# Tuning an antibody Fv against a DUF4286 family protein

The target is a DUF4286 family protein from Nonomuraea, and the sequence used here may be just one domain of it.

Target sequence: MTKRPGVMVAMFDIPDSLDEEFNTWYEEEHIPEKIGRVPGFLSARRYKALDGRPNYLCIYELEDVSVVDNPDYQQNYRNGTVTTERMKAKAKTFYRNVYVQIHEAANGLPLPE

Starting Fv: VH: EVQLVQSGAEVKKPGESLKISCKGSGYTFTDDWMHWVRQAPGQRLEWMGSIFVYSGDPAYNQKFKDRFVFSLDTSVSTAYLQISSLKAEDTAVYYCARNDGVALDYWGQGTTVTVSS VL: DIQMTQSPSSVSASVGDRVTITCSASQGINKYLNWYQQKPGKAPKLLIYHASRLESGVPSRFSGSGSGTDFTLTISSLQPEDFATYYCQYFLPERATFGGGTKLEIK

Computed backbone of the complex, before any changes:
């Protein structure tokens, strides 16, 4: 059977005054709702924009892009906590999409340690 | 302590305009939404709309999209409701209320507007 | 548009009574339902948010329950200061609808 590895990308435009609260929520609640609880979410990497908006990016590595059809993921996505609803309400924009990997370049780029 | 202080009562004639202010203090004004709620004498609460202070983007109840304008002056932590072409049915108490993302947790004291000939 | 229907429109009760107020949505609204108390000449006060969460400083005799379309506010033992009008509200940051209100009067 052929796996379809990919990523889930989430981006938020968050007021700078909320950075600490947003980062705490993301790292202590939002990521753990997926990593370790929904099979097939392999990792999460968070990034802050050097300039411009959206200012936050999270990339989840997926074993197979079909993990977004998982009932546990769908339940978590639909039934967010009060804190999740607060964070989403305070974002100017929120973007989410799932991408299947279509190419990989071996030995093309050094990876950070 | 979070406080919302509104401008004083207004007595107006039909066809005039007015602008109600709502000054927030005790919190970061640009982190939250501001809502406007109307209550005609003896009537239910009526949601007019909201504005996300960070973006300045308003969302209006469709009933109020024509003569009612929300605006902001973030330099003085103040939201405004402007009503043009006043009608007798605009007679009401107008409230501002802060939205913490899930509820209207703090309210202004209300501004009584009376429109009569 | 989502419509919110409160029942009853008014209720007479005595101090110490248990009072139940209901609120129904025309469509499913998950737990996006708040309750407010309003006394004459005063701004509303938040009591319950997210259907069942008690706002800080609100007495524990107030409780909320429900999800989807049917919601209940309960006052377990009515106090003199509880005579007021109560509103339910479907709530999103960009869209909200109040119920018609329930006036709670002294018997």

The site joins two stretches of the target, Asp13 to Leu18 and the largely helical Arg78 to Lys92, with Arg53 alongside. Each chain is numbered sequentially, without an antibody numbering scheme. Binder residues are marked VH or VL, and unmarked residues belong to the target. All structures and outcomes here are computed, and none has been checked by experiment. The starting Fv serves as the current lead until a mutant improves on it.

## 1. VH D31L and VL P93V

VH Asp31 hydrogen-bonds to Ser17 and rests against Leu18, while VL Pro93 touches Ala89. The mutant is a far poorer predicted binder and is dropped. No reliable pose emerges. Leucine cannot keep the bond to Ser17, which may contribute, but the two changes cannot be separated.

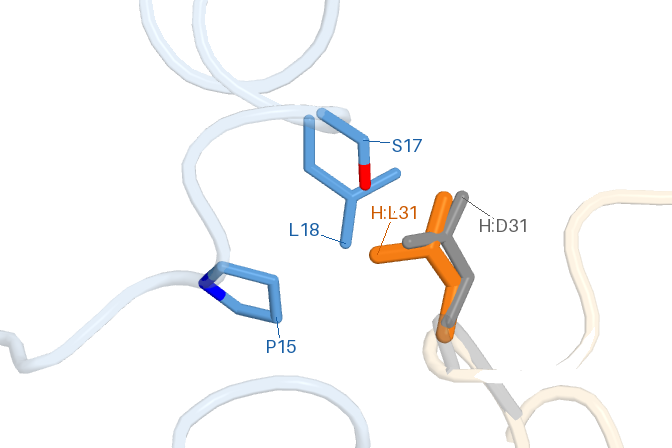
VH D31L overlaid on the earlier pose near Pro15, Ser17 and Leu18, with the old side chain gray, the new one orange and target residues blue. Here and below, any dashes link polar atoms that lie close in one sampled model; the text follows the consensus of the predictions, so the two can differ.

## 2. VH D57G and VL Y32G

VH Asp57 has no steady partner, whereas VL Tyr32 lies against Glu85 and hydrogen-bonds to it. The modelled interface deteriorates, so the lead stays. The mutant's placement is uncertain. Losing the tyrosine is a plausible cause, and the glycines may also loosen their loops.

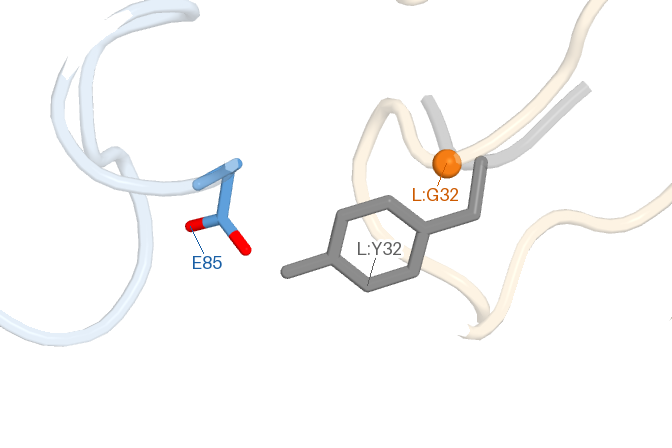
VL Y32G beside Glu85.

## 3. VL K31L

VL Lys31, in CDR-L1, makes no lasting contact with the target. Predicted binding is essentially unchanged, and the change is not kept. Leucine finds no partner either, suggesting that this side chain matters little in the present pose.

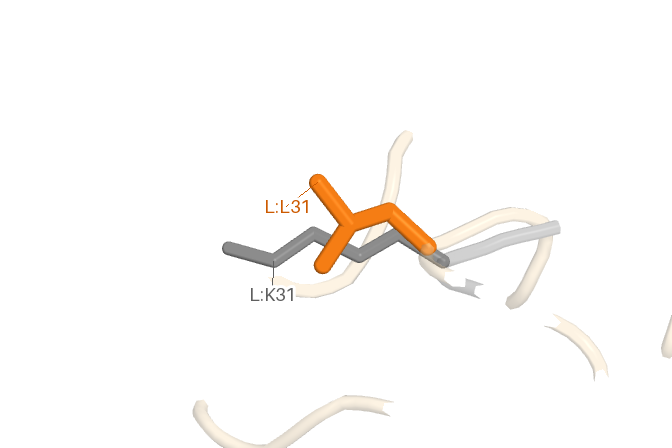
VL K31L, with no target residue near enough to draw.

## 4. VH F52Y and VH Y54T

In CDR-H2, VH Phe52 lies along Lys90, Ala91 and Lys92. VH Tyr54 covers Asp13 to Pro15 and Lys92, and hydrogen-bonds to Asp13 and Arg53. Together the changes give a much poorer predicted binder, which is set aside. It has no dependable pose, but threonine is probably too short to span the tyrosine's partners.

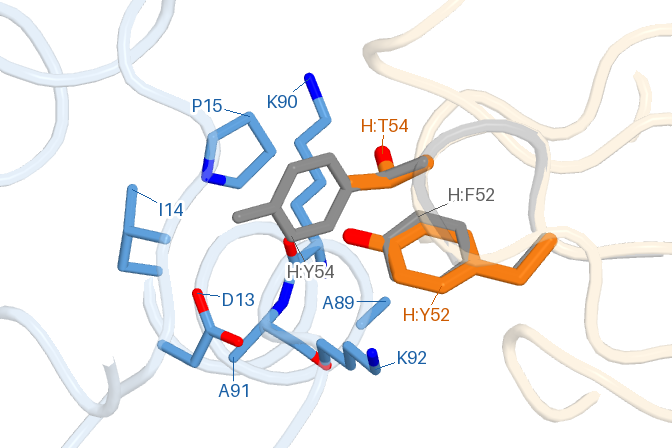
VH F52Y and Y54T overlaid on the earlier pose, with Asp13 to Pro15 and Ala89 to Lys92.

## 5. VL Y32W and VL E55Q

VL Tyr32 offers Glu85 both packing and a hydrogen bond, and VL Glu55 has no regular contact. This mutant is a poorer predicted binder and is not retained. Its contacts cannot be assigned with confidence. Tryptophan and glycine both remove the hydroxyl at VL position 32, a possible common cause, although neither is tested alone.

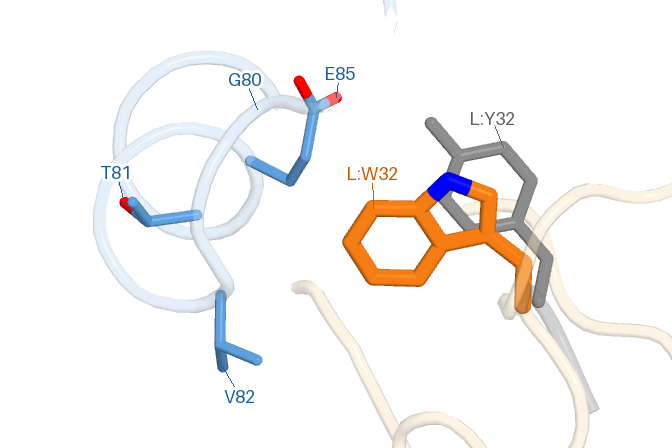
VL Y32W near Gly80, Thr81, Val82 and Glu85.

## 6. VH D32Q and VH W33I

In CDR-H1, VH Asp32 forms a salt bridge with Lys90, and VH Trp33 hydrogen-bonds to the Ala89 backbone. The modelled interface deteriorates sharply, leaving the lead as it is. No clear pose results. Glutamine lacks the charge and isoleucine lacks the ring NH, so both holds on the end of this helix are probably weakened.

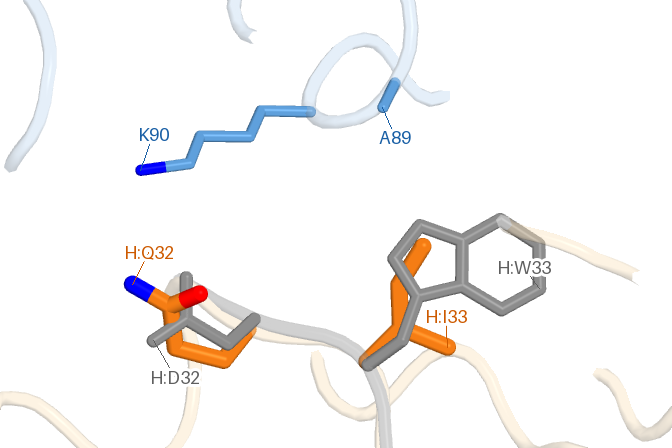
VH D32Q and W33I overlaid on the earlier pose beside Ala89 and Lys90.

## 7. VH Y54W and VH V102L

VH Tyr54 bonds to Asp13 and Arg53, while VH Val102 in CDR-H3 sits against Val82, Glu85 and Arg86. The result is a far poorer predicted binder, and both changes are discarded. The mutant cannot be placed reliably. Both replacements are larger, so crowding at either spot is a possible explanation.

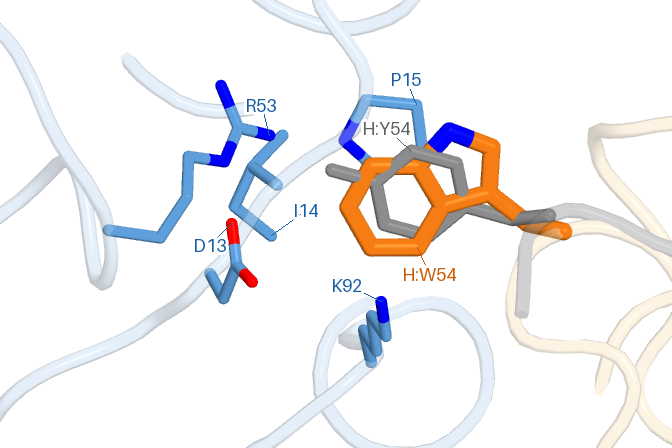
VH Y54W among Asp13, Ile14, Pro15, Arg53 and Lys92.

## 8. VH V102P and VL Y49N

VH Val102 meets the helix at Val82, Glu85 and Arg86, and the framework residue VL Tyr49 also touches Val82. The modelled interface improves greatly, and this mutant becomes the current lead.

The pose shifts. VH Pro102 rests on Glu85, and VL Asn49 has no steady contact. The VH Asp31 backbone now hydrogen-bonds to Lys90, while VH Trp33 packs against that lysine and bonds to its backbone. In exchange, VH Phe52 leaves Lys90 and Ala91, and VH Tyr54 loses its bond to Asp13. A stiffer CDR-H3 and a smaller framework side chain may let CDR-H1 settle around Lys90, but neither change can be credited alone.

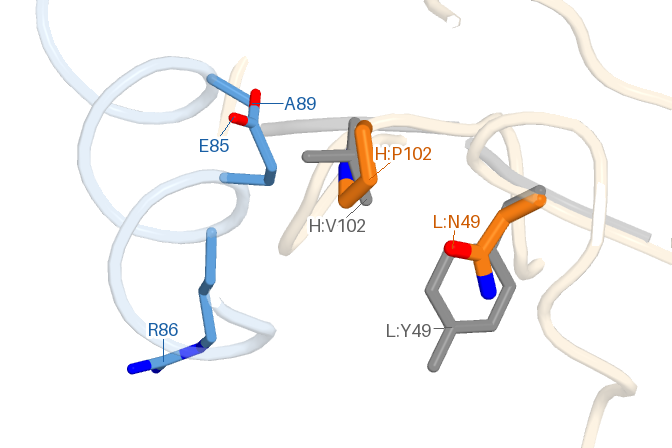
VH V102P and VL Y49N near Glu85, Arg86 and Ala89, with the old binder overlaid on the new pose.

## 9. VH P102K

In the current lead, VH Pro102 contacts Glu85. Lysine here makes a far poorer predicted binder, so proline stays. Although lysine could in principle pair with Glu85, no trustworthy pose appears. This single change suggests that compact shape or backbone restraint matters more here than a complementary charge.

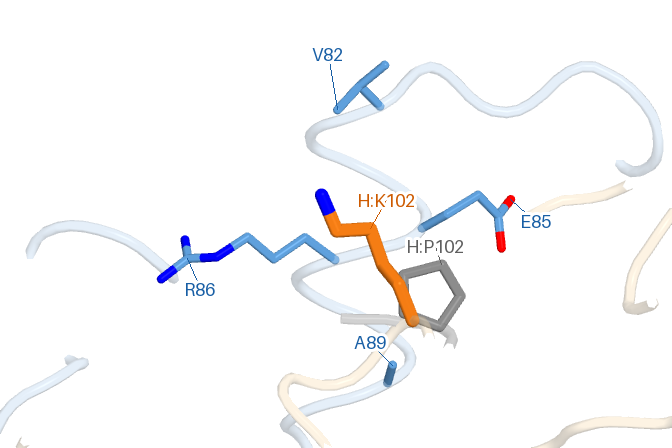
VH P102K overlaid on the earlier pose, with Val82, Glu85, Arg86 and Ala89.

## 10. VH Y54F and VH P102L

VH Tyr54 now touches Pro15, Asp16 and Arg53 and hydrogen-bonds to Asp16, while VH Pro102 lies on Glu85. The modelled interface deteriorates badly, and the lead holds. The new arrangement is unresolved. Removing the hydroxyl, replacing proline with a bulkier residue, or both could be responsible.

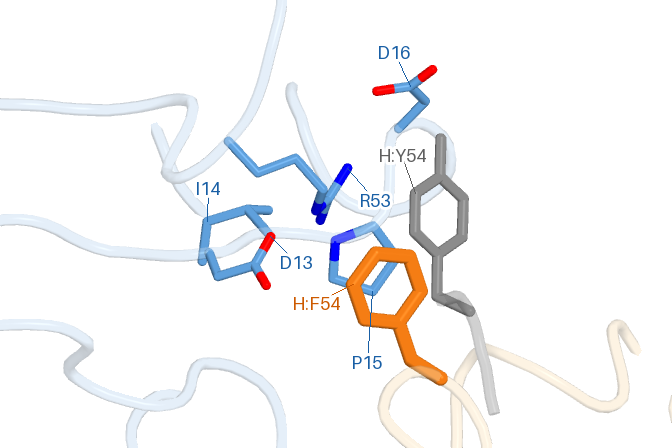
VH Y54F near Asp13 to Asp16 and Arg53.

## 11. VH F52W

Since the shift, VH Phe52 lies against Asp13, Pro15 and Lys92. The mutant is a better predicted binder and takes over as the current lead.

Tryptophan keeps those contacts, adds Ile14 and hydrogen-bonds to the Lys90 backbone. Its broader ring and NH donor probably explain the gain, since they engage both stretches of the site. Elsewhere, hydrogen bonds form from VH Trp33 to the Ala91 backbone, VL Lys31 to Asn79 and VL Tyr32 to Glu85, while VL Asn30 loses its packing against Arg78.

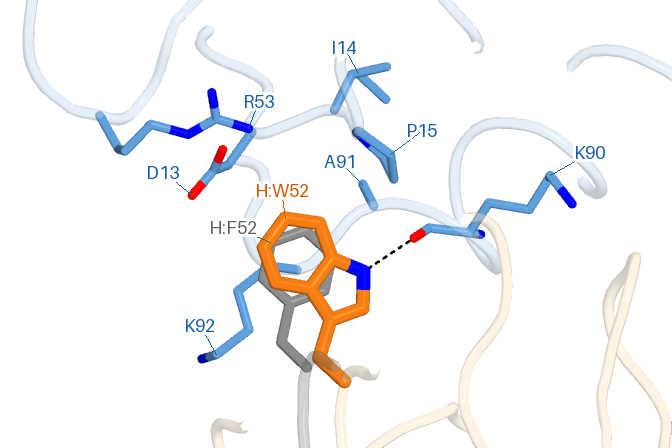
VH F52W with Asp13 to Pro15, Arg53 and Lys90 to Lys92.

## 12. VH W52Q and VH D100E

VH Trp52 spans Asp13 to Pro15, Lys92 and the Lys90 backbone. VH Asp100 forms salt bridges with Arg86 and Lys90, and its backbone bonds to Arg86. A much poorer predicted binder results and is dropped. Its pose is uncertain. Glutamine gives up the aromatic surface, and the longer glutamate may misplace the charge.

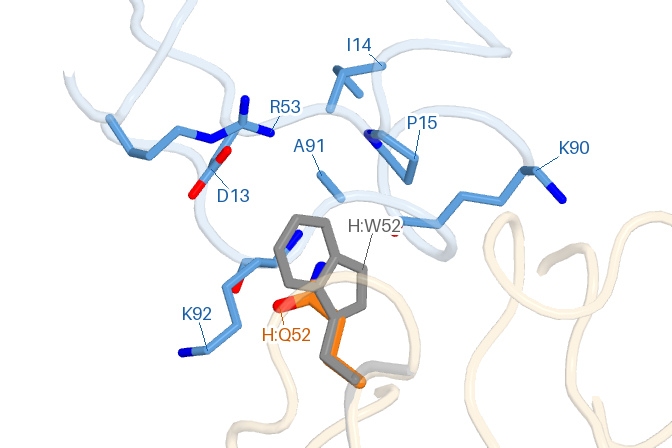
VH W52Q overlaid on the earlier pose, with Asp13 to Pro15, Arg53 and Lys90 to Lys92.

## 13. VL P93M

VL Pro93, in CDR-L3, sits against Ala89. With methionine the modelled interface deteriorates, so proline is retained. Methionine reaches Thr93 and Phe94 of the target instead, and VH Asp57 gains a salt bridge to Lys92. These new contacts do not explain the decline, which may reflect lost loop rigidity or the missing Ala89 contact.

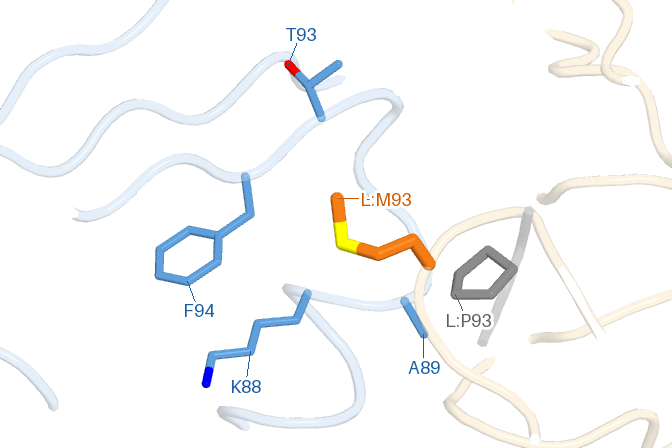
VL P93M near the target's Lys88, Ala89, Thr93 and Phe94.

## 14. VH P102H and VL N30Q

VH Pro102 touches Glu85, and VL Asn30 hydrogen-bonds to the Arg78 backbone. This pair yields a far poorer predicted binder and is not carried forward. No convincing pose is found. The result fits a dislike of larger residues at VH position 102, though the longer VL amide may contribute.

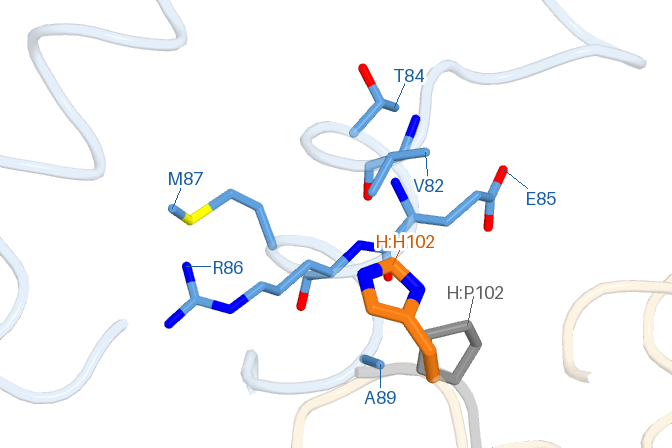
VH P102H overlaid on the earlier pose near Val82, Glu85, Arg86 and Ala89.

## 15. VH D31N and VL K31L

VH Asp31 bonds to Ser17 and touches Leu18, and VL Lys31 now bonds to Asn79. The modelled interface improves, making this mutant the current lead.

VH Asn31 keeps both contacts without the charge, and VL Leu31 packs against Asn79. VL His50 gains a hydrogen bond to Asn79, and VH Asp100 adds packing against Arg86. VL K31L is neutral in mutant 3, but that position has since come within reach of the target. The benefit could therefore come from either change.

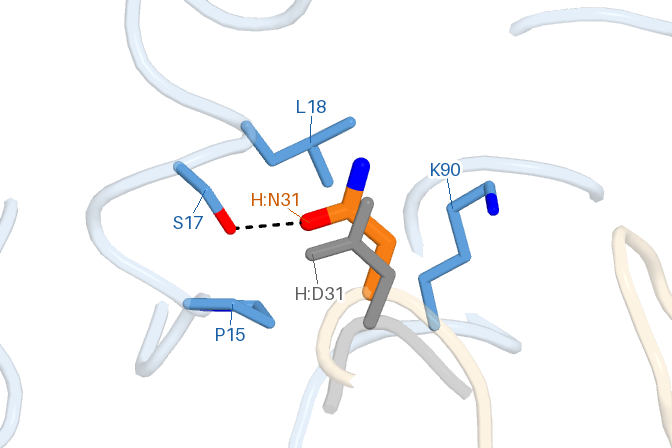
VH D31N with Pro15, Ser17, Leu18 and Lys90.

## 16. VH T30I and VL A96T

VH Thr30 hydrogen-bonds to Ser17, while VL Ala96 has no consistent contact. Predicted binding stays about level, and the lead is unchanged. Isoleucine only grazes Pro15 and Ser17, and VL Thr96 finds no partner. VH Pro102 gains contact with Ala89, while VL Glu94 loses its salt bridge to Lys92. The lost polar contacts seem either minor or compensated.

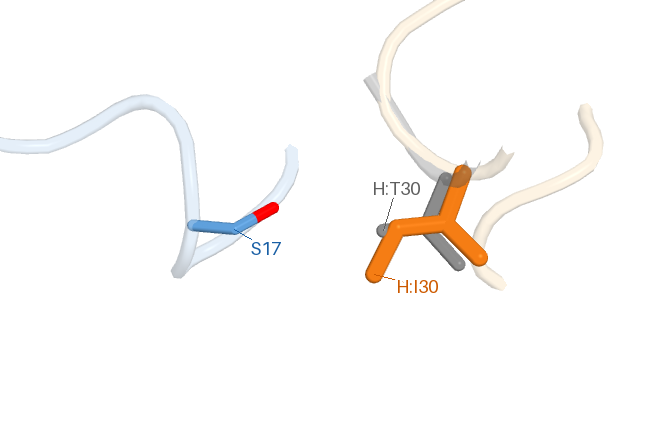
VH T30I beside Ser17.

## What this target wants from a binder

The best design is mutant 15, a far better predicted binder than the starting Fv, with a confidently modelled interface. It carries VH D31N, F52W and V102P, together with VL K31L and Y49N.

Final Fv: VH: EVQLVQSGAEVKKPGESLKISCKGSGYTFTNDWMHWVRQAPGQRLEWMGSIWVYSGDPAYNQKFKDRFVFSLDTSVSTAYLQISSLKAEDTAVYYCARNDGPALDYWGQGTTVTVSS VL: DIQMTQSPSSVSASVGDRVTITCSASQGINLYLNWYQQKPGKAPKLLINHASRLESGVPSRFSGSGSGTDFTLTISSLQPEDFATYYCQYFLPERATFGGGTKLEIK

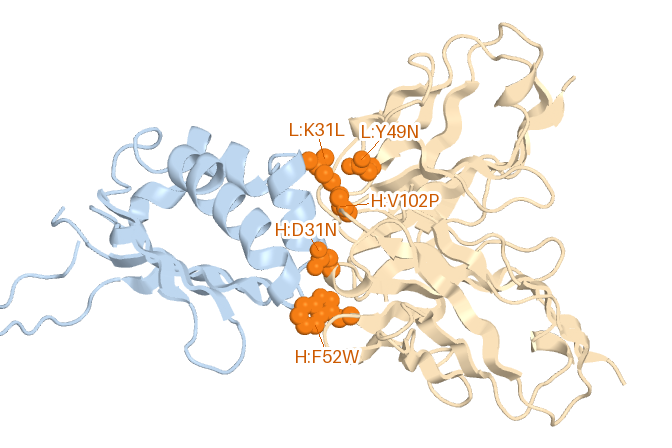
The final complex, with the target pale blue, the binder pale orange and side chains that differ from the start as orange spheres.

The predictions favor a grip centred on Ala89 to Lys92. Tryptophans at VH positions 33 and 52 supply packing and hydrogen bonds to the target backbone there, while VH Asp32 pairs with Lys90 and VH Asp100 with both Arg86 and Lys90. Against the helix, they favor compact prolines at VH position 102 and VL position 93. The preferences for these prolines and for VH Trp52 are the best supported, because single changes test them.

Around that core, the favored design places tyrosines at VH position 54 and VL position 32, bonding to Asp16 and Glu85. A small polar residue at VH position 31 meets Ser17, and leucine at VL position 31 lies against Asn79. The evidence for these choices comes from paired changes and is less direct.

The predictions argue against long or bulky residues at VH position 102, against removing the central aromatic rings or altering the aspartates, and against trading a snug proline for a longer side chain merely because it reaches new contacts.